Student: The target is a YlxR family protein from Candidatus Fimimonas: MKNKIPQRMCVSCRNMFPKNQLVRLVATESGVKVDGTGKMSGRGVYLCKNRQCIQRAAKNKGFERAHGFAVTEQLQQELEKLIEK

The starting antibody Fv is: VH: EVQLQESGPSLVKPSQTLSLTCSVTGDSVTRRGWSWIRKFPGNKLEYMGYINPRGTTLYHPSLKSRISITRDTSKNQHYLQLSSVTTEDTATYYCANTFNWYWGEGTLVTVSA VL: DIVLTQSPATLSVTPGDSVSLSCRASQSVSSLLHWYQQKSHESPRLLIKYASELESGIPSRFSGSGSGTDFTLSINSVETEDFGMYFCQQNLDDLFTFGGGTKLEIK

Computed backbone of the complex, before any changes:
């Protein structure tokens, strides 16, 4: 069973998806970054690549408290560029 | 196609524990968050809480001392337990996915002596 | 809790009338507000998500508008199958809340 893509939870919709369908966000010393490689060190969360999940992550009152960082307007704009058309 | 079905007793006596089952077909209980909502006489809806795919729960603060939401992955079911019920807990109980896009049919639970 | 206040509590209309139902939030919910219909003896049915996105399979006579704190569900030319309860719901906060409902009835 080694070839199964690991499952991760989208922190916004709380559903499980194959990791390759999600974007990873990592808190770094220089701020929160999108982890395109999946290999950045640090505490990370996963998010669906759709507007609704990104919007909720940016606006949810408890998100920063739960995860230690915020989805800023700049980060939200960056994430929205990843939405597949 | 995801389908949700509530089951359990329709009559519960005050001070007892209300226990309901939600059976899920067409999806796995470990792939989604699952929630319970109830509708009181007079049509007021209350979100009771949820359980996420990792088993972490969140409960309505007014219910936190009395509510438990759990799951059994081998049966593909999740459960509601509400302890120390009173007649004010009489309601139609629904299970749903986390964002409430899919609802079960609902089950009326009456709390009376 | 984010309180959602729906008005009016009851609308009595004749089929063919056009109506608007209001939902007002106690604080901004951005566009994270959704509308459900519940007919007698049925489960709630999603009509509109994210303030204005019509759910698949819902007739185009239903529409939603608003953002922030003030939201409207509109039904253009009410049909007999539209009578029932209408609820708004927010999912900005992890503790989701519902409005008190508007009953749409024939008169």
């Amino acid at each position: 069973m080694k070839n199964k893509i690991p499952q991760r939870m989208c922190v916004s919709c709380r559903n499980m998806f194959p990791k390759n369908q999600l974007v990873r966000l990592v808190a770094t010393e220089s701020g929160v970054k999108v982890d395109g490689t999946g290999k950045m060190s640090g505490r990370g969360v996963y998010l669906c690549k759709n507007r609704q999940c990104i919007q909720r992550a940016a606006k949810n009152k408890g998100f920063e408290r739960a995860h230690g960082f915020a989805v800023t307007e700049q980060l939200q704009q960056e994430l929205e560029k990843l939405i597949e058309k | 196609e995801v389908q949700l079905q509530e089951s359990g007793p329709s009559l519960v006596k005050p001070s007892q524990t209300l226990s309901l089952t939600c059976s899920v077909t067409g999806d796995s209980v470990t792939r989604r968050g699952w929630s319970w909502i109830r509708k009181f006489p007079g049509n007021k809806l209350e979100y009771m809480g949820y359980i996420n795919p990792r088993g972490t729960t969140l409960y309505h603060p007014s219910l936190k001392s009395r509510i438990s939401i759990t799951r059994d992955t081998s049966k593909n079911q999740h459960y509601l337990q509400l302890s120390s019920v009173t007649t004010e807990d009489t309601a139609t109980y629904y299970c749903a996915n986390t964002f409430n896009w899919y609802w079960g049919e609902g089950t009326l639970v009456t709390v009376s002596a | 809790d984010i309180v959602l206040t729906q008005s009016p509590a009851t609308l009595s209309v004749t089929p063919g009338d056009s109506v608007s139902l209001s939902c007002r939030a106690s604080q901004s919910v951005s566009s994270l507000l959704h509308w459900y219909q519940q007919k007698s003896h049925e489960s709630p049915r999603l009509l509109i998500k994210y303030a204005s996105e019509l759910e698949s399979g819902i007739p185009s006579r239903f529409s939603g508008s608003g953002s922030g704190t003030d939201f409207t569900l509109s039904i253009n030319s009410v049909e007999t199958e539209d009578f029932g309860m209408y609820f708004c719901q927010q999912n900005l906060d992890d503790l989701f809340t519902f409005g008190g409902g508007t009953k749409l009835e024939i008169k």

Tutor: Every structure and binding effect here is a model's prediction, plausible perhaps, but never measured.

Student: Numbering each chain sequentially, with binder residues marked HC or LC and target residues unmarked, what does LC S30V do? The serine only grazes Gln55 and Lys59.

Tutor: It is predicted to improve binding and becomes the incumbent. LC Val30 packs against Lys59, although LC Ser31 loses its hydrogen bond to Gln55. Valine probably suits the hydrocarbon part of the lysine side chain.

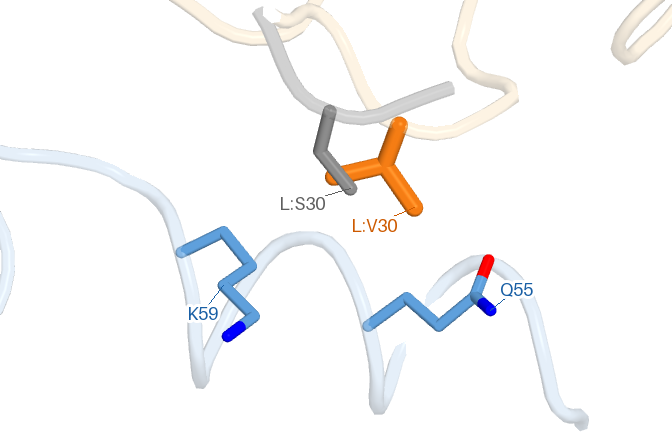
LC S30V beside Gln55 and Lys59, with the old side chain gray, the new one orange and target residues blue. Throughout, dashed lines are the polar contacts of just the one model drawn; a bond that most other predictions lack is treated as absent in the text.

Student: What about HC G33H + HC P53V + LC F96L? The glycine lies lightly against Arg14 and Asn15, the proline packs on Met9, Arg14 and Met16, and the phenylalanine brushes Arg56.

Tutor: This mutant underperforms in silico. HC Val53 keeps only Met16, HC His33 skims Asn15, and LC Leu96 makes no lasting contact. LC Asp94 also loses its hydrogen bond to Asn60. Thinner packing on the target's strands may contribute.

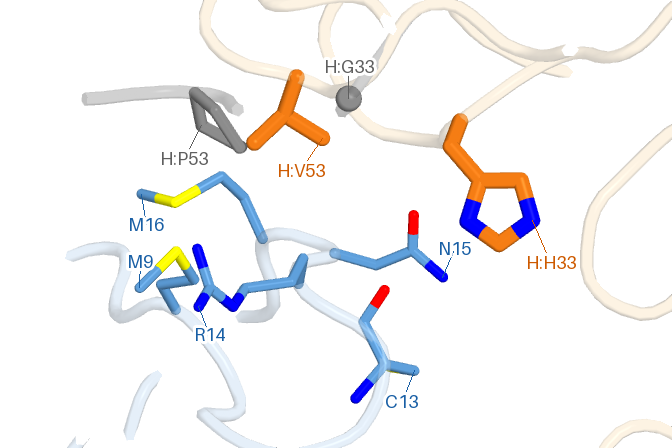
HC P53V and HC G33H with Met9, Cys13, Arg14, Asn15 and Met16.

Student: Next is HC R31K + HC R54Y + LC N91D. HC Arg31 pairs backbones with Met16, HC Arg54 hardly reaches Met9, and LC Asn91 makes a backbone hydrogen bond to Arg56.

Tutor: Predicted binding is stronger, so all three carry forward. Both backbone bonds survive. HC Tyr54 hydrogen-bonds to the Met9 backbone and packs on Met9 and Met16, while LC Asp91 takes over a salt bridge to Arg56 from LC Asp94. An aromatic ring suits methionines, making tyrosine a plausible contributor, though its effect isn't isolated.

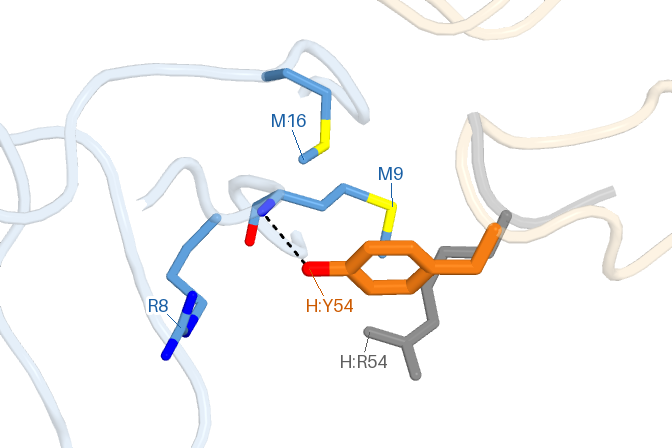
HC R54Y with Arg8, Met9 and Met16.

Student: And HC T98E + LC Y50T + LC D94Y? The threonine grazes Arg14, the tyrosine rests on Gln52, and the aspartate salt-bridges Arg14 and hydrogen-bonds to Asn60.

Tutor: They are predicted to destabilize the complex severely. No reliable binding arrangement emerges, so new contacts can't be read. Removing the negative charge beside Arg14 is one suspect.

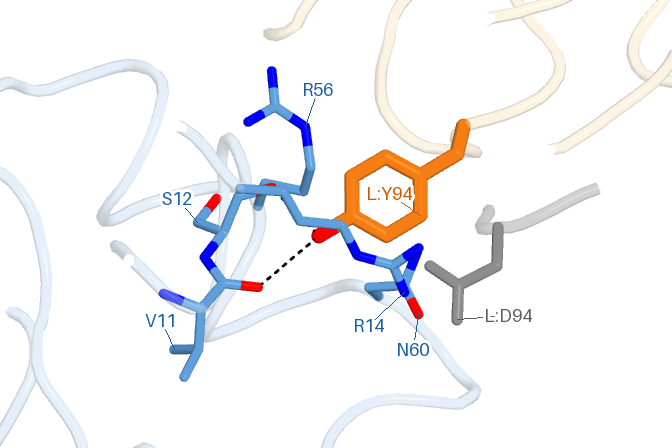
LC D94Y with Val11, Ser12, Arg14, Arg56 and Asn60.

Student: How does HC K31R + HC G33F + HC Y54R fare? The lysine and glycine pair backbones with Met16 and Arg14, respectively, and the tyrosine covers both methionines.

Tutor: Predicted binding is much weaker. The binder shifts, both backbone pairings go, and HC Arg54 finds no stable partner. HC Phe33 packs on Met9 and Arg14, while HC Tyr50, HC Asn52 and HC Pro53 lose contacts there. Both arginines were present at the start, so the shift may reflect the bulky ring wedging in.

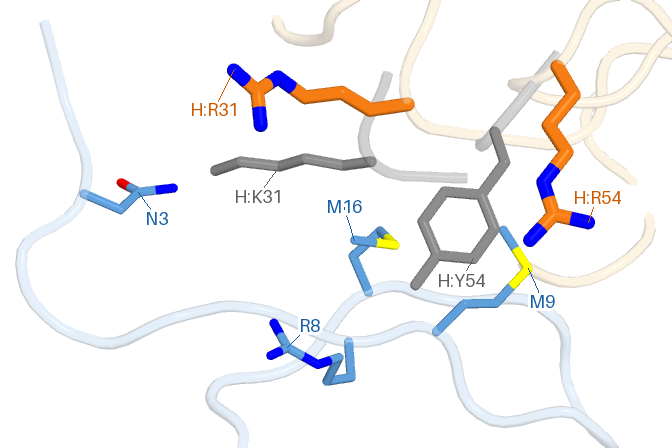
HC Y54R and HC K31R with Asn3, Arg8, Met9 and Met16.

Student: Consider HC N52F + LC Y50A + LC L92Y. The asparagine packs on Met9, the tyrosine on Gln52, and the leucine on Lys59, with a backbone hydrogen bond to Asn60.

Tutor: The mutant underperforms badly in silico. HC Phe52 moves to Arg14, LC Ala50 loses Gln52, and LC Tyr92 trades Lys59 for Lys61. New contacts appear, including a salt bridge from LC Glu53 to Arg51, but LC Asp94 lets go of Asn60. The gains apparently don't replace the lost contacts.

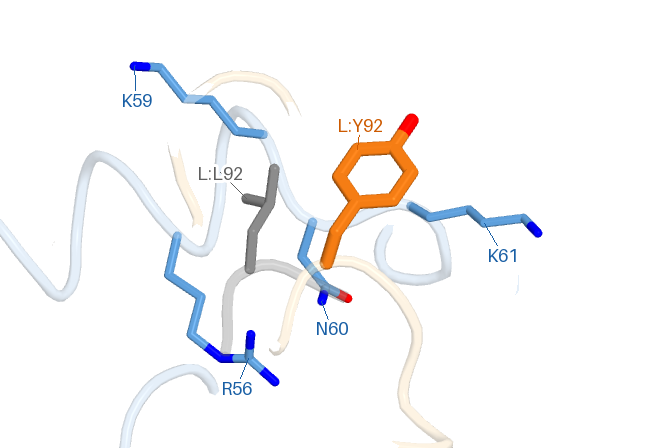
LC L92Y with Arg56, Lys59, Asn60 and Lys61.

Student: What of HC K31H + HC F99W? The lysine pairs backbones with Met16, and the phenylalanine packs on Ser12, Cys13 and Arg56.

Tutor: The pair is predicted to impair binding. HC His31 preserves the pairing, whereas HC Trp99 keeps Cys13 but exchanges Ser12 and Arg56 for Arg14. The larger ring may fit this spot less well.

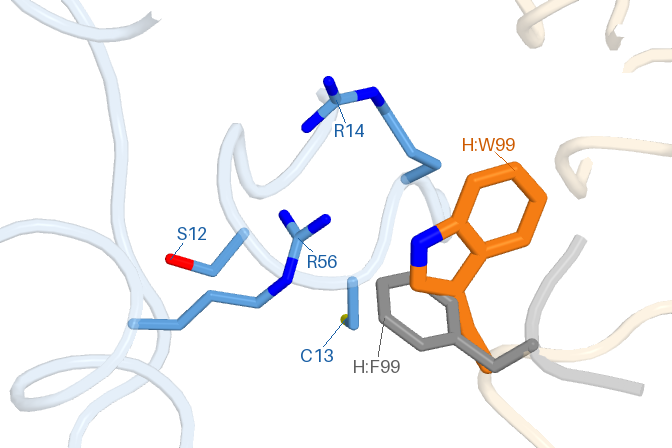
HC F99W with Ser12, Cys13, Arg14 and Arg56.

Student: Then LC V30K + LC L32F + LC D94N? The valine lies against Lys59, the leucine against Arg56, and the aspartate holds Arg14 and Asn60.

Tutor: These are predicted to diminish binding sharply, even though LC Phe32 spreads across Gln52, Gln55 and Arg56. LC Asn94 hydrogen-bonds to both old partners but cannot form the salt bridge, and LC Lys30 places a positive charge against Lys59. Poorer charge matching on this basic surface is a likely cause.

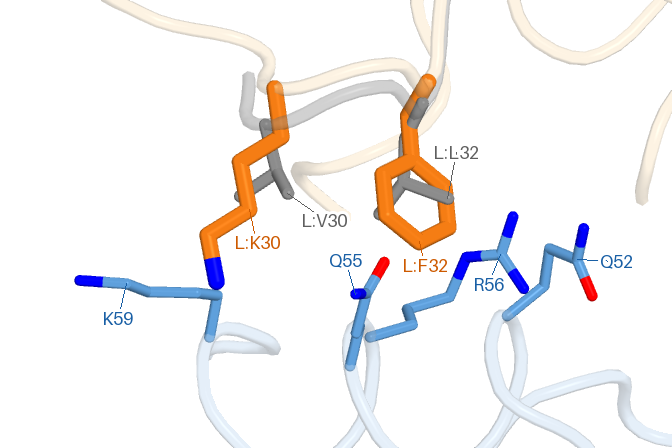
LC L32F and LC V30K with Gln52, Gln55, Arg56 and Lys59.

Student: What about LC L92S alone, replacing the leucine that meets Lys59 and Asn60?

Tutor: Predicted binding is about the same, and the incumbent stays. The serine makes only glancing contacts, but LC Ser28 gains a backbone hydrogen bond to Lys59, and LC Asp93 bonds to the Lys61 backbone. These may offset the loss.

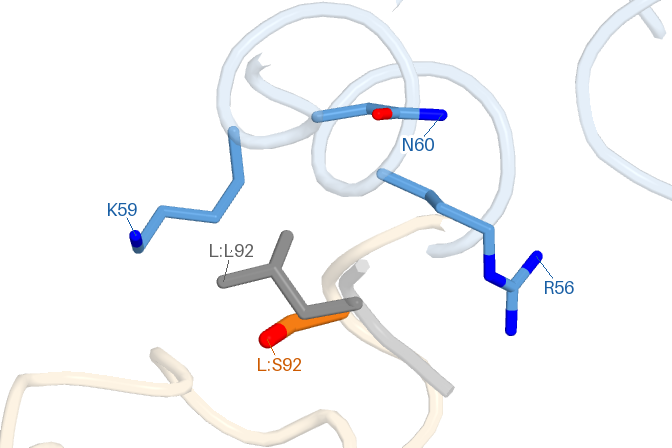
LC L92S with Arg56, Lys59 and Asn60.

Student: Take HC R32I + LC V30S + LC D91S. The arginine brushes Arg14 and Asn15, the valine packs on Lys59, and the aspartate holds Arg56 by backbone bond and salt bridge.

Tutor: In silico, it underperforms by a wide margin. HC Ile32 packs on Asn15, and HC Gly33 switches its backbone bond from Arg14 to Asn15. LC Ser91 reaches Gln52 but forfeits the salt bridge. LC Ser30 loses Lys59, undoing the earlier gain, which probably explains part of the drop.

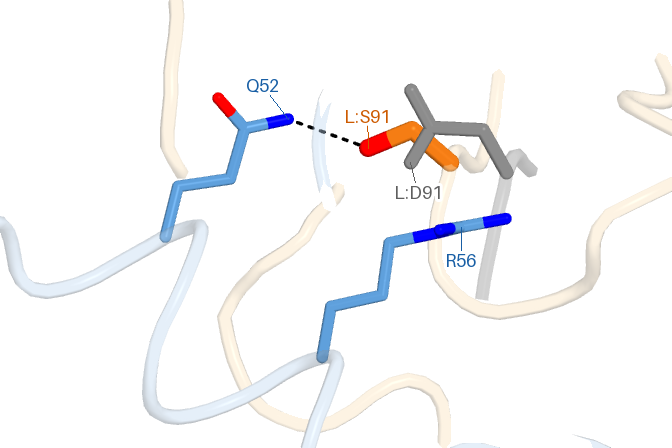
LC D91S with Gln52 and Arg56.

Student: And HC K31T + HC T98Q + LC L92E? The old residues pair with Met16, graze Arg14, and contact Lys59 and Asn60, respectively.

Tutor: Predicted binding is far weaker, with no trustworthy placement of the binder and so no contacts to explain it. Both mutants altering HC Thr98 end this way, which is suggestive, but each carries other mutations.

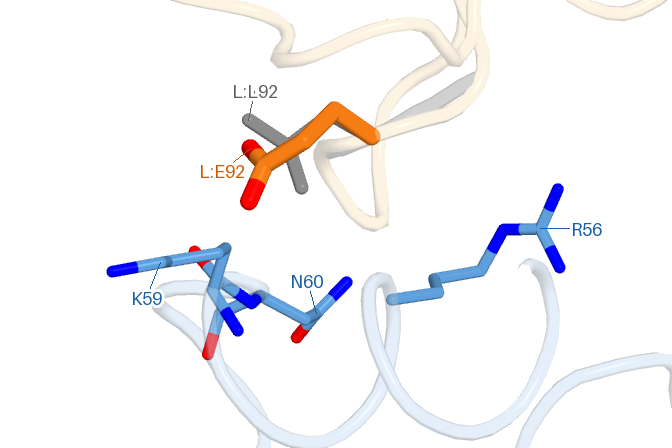
LC L92E, overlaid on the earlier design's pose, with Arg56, Lys59 and Asn60.

Student: How about HC G33A + HC F99S? The glycine pairs backbones with Arg14, and the phenylalanine contacts Ser12, Cys13 and Arg56.

Tutor: Together they are predicted to boost binding, giving a new incumbent. HC Ala33 keeps the pairing and adds packing on Arg14. HC Ser99 hydrogen-bonds to the Cys13 backbone, and HC Asn100 gains a bond to Asn15. Small side chains seem to allow a close approach here, though neither mutation can claim sole credit.

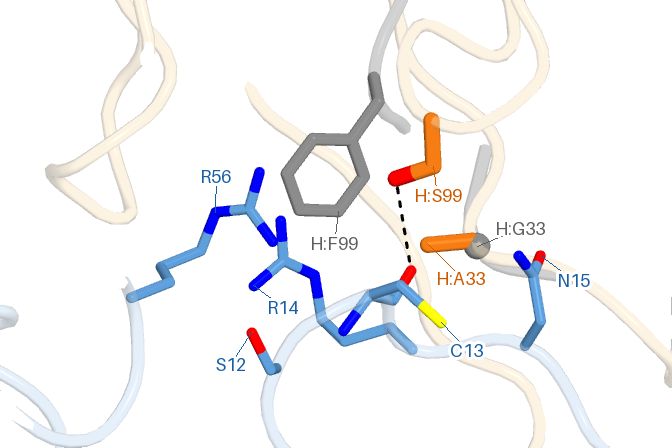
HC F99S and HC G33A with Ser12, Cys13, Arg14, Asn15 and Arg56.

Student: What does LC S52T do? That serine has no persistent target contact.

Tutor: It leaves predicted binding essentially unchanged and isn't kept. Threonine doesn't engage the target either.

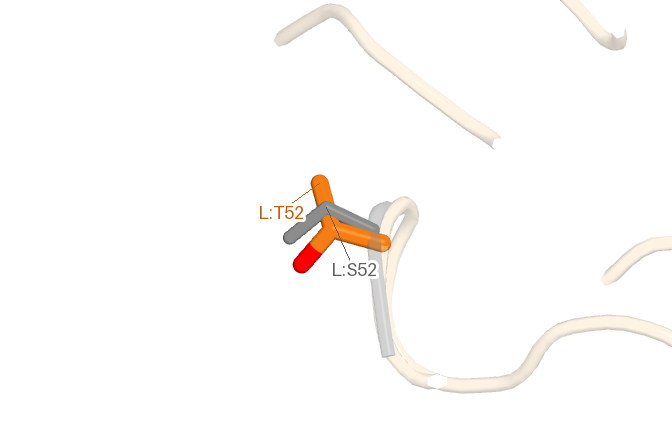
LC S52T, with no target residue near enough to draw.

Student: Now HC W101F + LC Y50W + LC F96V. The tryptophan has no regular target partner, the tyrosine packs on Gln52, and the phenylalanine just reaches Arg14.

Tutor: This mutant outperforms the incumbent in silico and replaces it. LC Trp50 still packs on Gln52, HC Phe101 and LC Val96 make no lasting target contact, and HC Ser99 now packs on Cys13. A broader ring or subtle loop adjustments might help, but the contacts don't settle why.

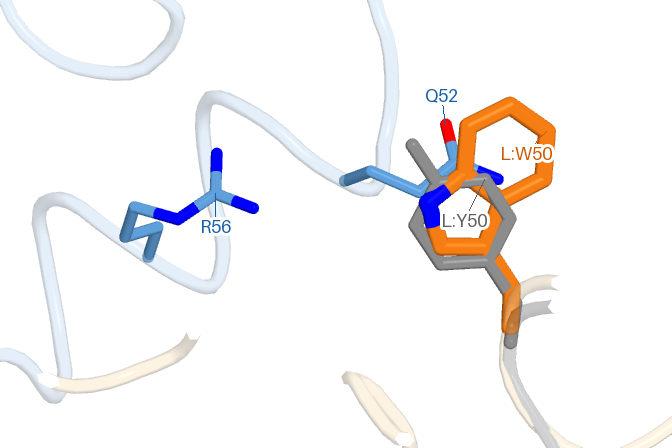
LC Y50W with Gln52 and Arg56.

Student: And HC S99I + LC L32Q + LC W50T? The serine bonds to and packs on Cys13, the leucine meets Gln52 and Arg56, and the tryptophan meets Gln52.

Tutor: They are predicted to destabilize the complex. HC Ile99 still packs but has no hydroxyl for the Cys13 bond, and HC Arg32 loses its packing on Asn15. LC Gln32 bonds to the Gln52 backbone, and LC Thr50 still touches Gln52. The missing hydroxyl and ring are both plausible costs.

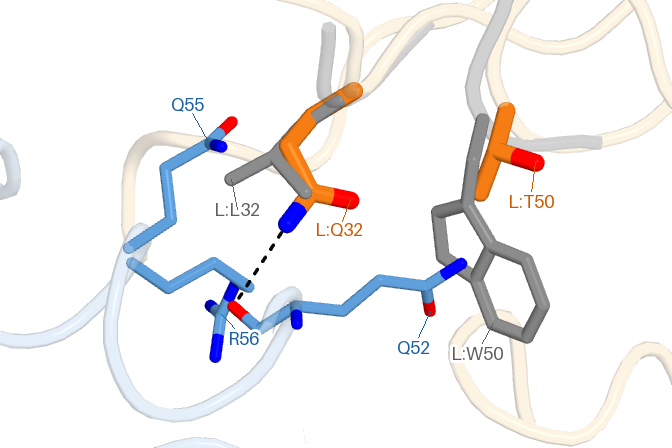
LC L32Q and LC W50T with Gln52, Gln55 and Arg56.

Student: What about LC D91P? In this incumbent, the aspartate makes just its backbone hydrogen bond to Arg56.

Tutor: Predicted binding holds roughly level, so aspartate stays. Proline keeps the bond, presumably through its carbonyl, suggesting that the acidic side chain is dispensable in this setting.

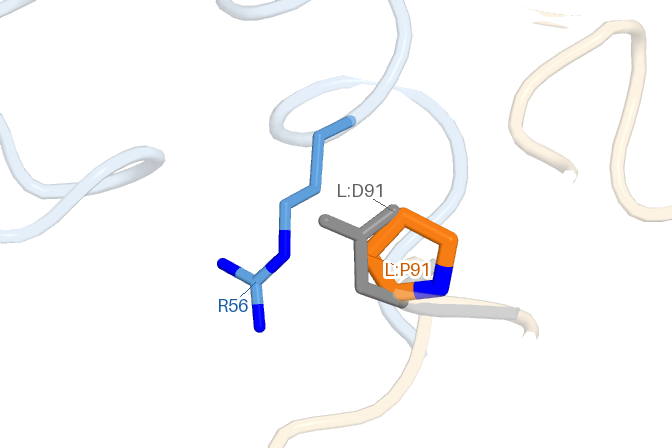
LC D91P with Arg56.

Student: And LC D93E, where the aspartate skims Asn60 and Lys61?

Tutor: There is no appreciable change in silico, and the incumbent stands. Glutamate packs on Lys61 and hydrogen-bonds to its backbone, but these contacts apparently add little.

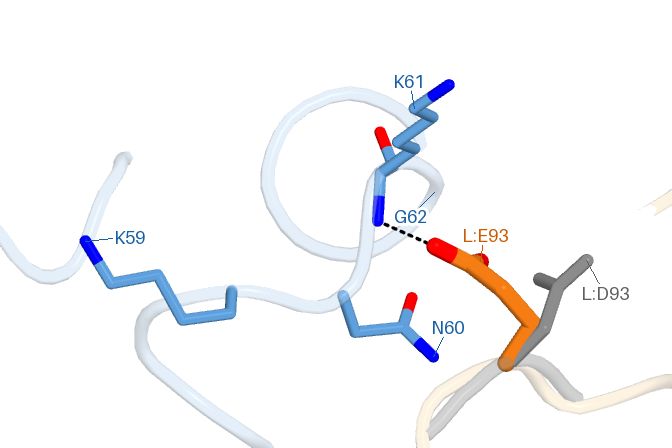
LC D93E with Lys59, Asn60, Lys61 and Gly62.

Student: What happens with HC K31I + HC N52R + HC P53I? The lysine pairs with Met16, the asparagine packs on Met9, and the proline on Met9, Arg14 and Met16.

Tutor: The set is predicted to impair binding greatly. The antibody docks differently, with HC Ile31 on Arg43, HC Ile53 on Gly68 and HC Arg52 barely reaching Glu64. Replacing the compact asparagine and rigid proline may spoil the loop's fit to the strands.

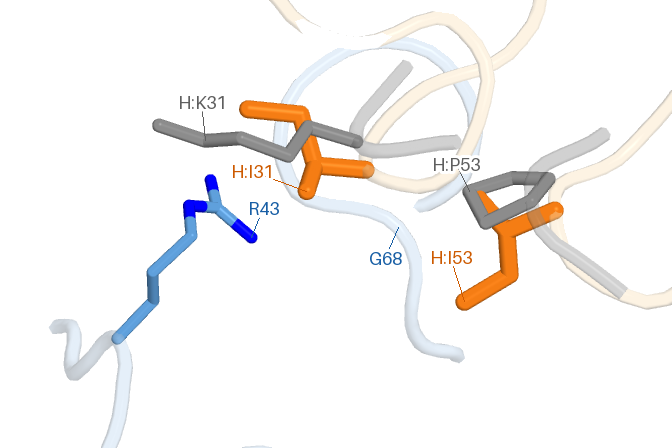
HC K31I and HC P53I with Arg43 and Gly68, the old binder overlaid on the new pose.

Student: Which design comes out best overall?

Tutor: The one combining HC R31K + HC G33A + HC R54Y + HC F99S + HC W101F with LC S30V + LC Y50W + LC N91D + LC F96V. Its interface is confidently modelled, and its predicted binding is far stronger than at the start.

Its sequence is: VH: EVQLQESGPSLVKPSQTLSLTCSVTGDSVTKRAWSWIRKFPGNKLEYMGYINPYGTTLYHPSLKSRISITRDTSKNQHYLQLSSVTTEDTATYYCANTSNFYWGEGTLVTVSA VL: DIVLTQSPATLSVTPGDSVSLSCRASQSVVSLLHWYQQKSHESPRLLIKWASELESGIPSRFSGSGSGTDFTLSINSVETEDFGMYFCQQDLDDLVTFGGGTKLEIK

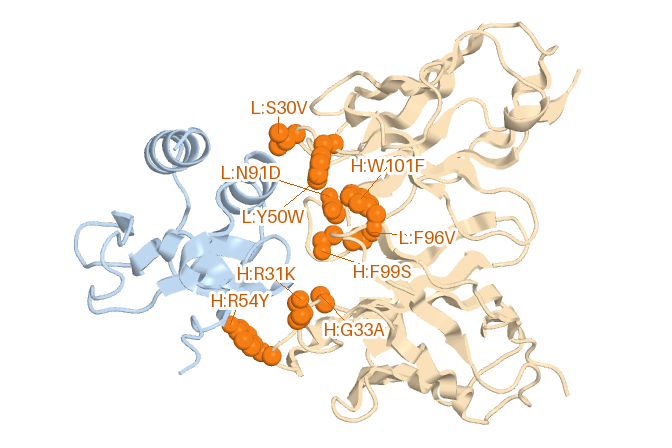
The final complex, with the target pale blue, the binder pale orange and side chains differing from the start as orange spheres.

Student: So what does this target want from a binder?

Tutor: On the strands, the predictions favor backbone pairing between HC 31 and Met16, a small alanine at HC 33 against Arg14, and a small hydrogen-bonding serine at HC 99 by Cys13. They favor keeping HC Asn52 and HC Pro53, with HC Tyr54 covering the methionines and HC Tyr50 holding Arg14.

Along the helix, they favor valine at LC 30 against Lys59, leucine at LC 32 against Arg56, and an aromatic ring at LC 50 on Gln52. LC 91 supplies a backbone bond to Arg56, while LC 94 appears to need its acid for Arg14 and Asn60.

They argue against bulk at HC 33, positive charge beside Lys59, and replacing HC Pro53, HC Thr98 or LC Asp94. Those warnings come from combined mutations, so the blame on any single one remains an inference.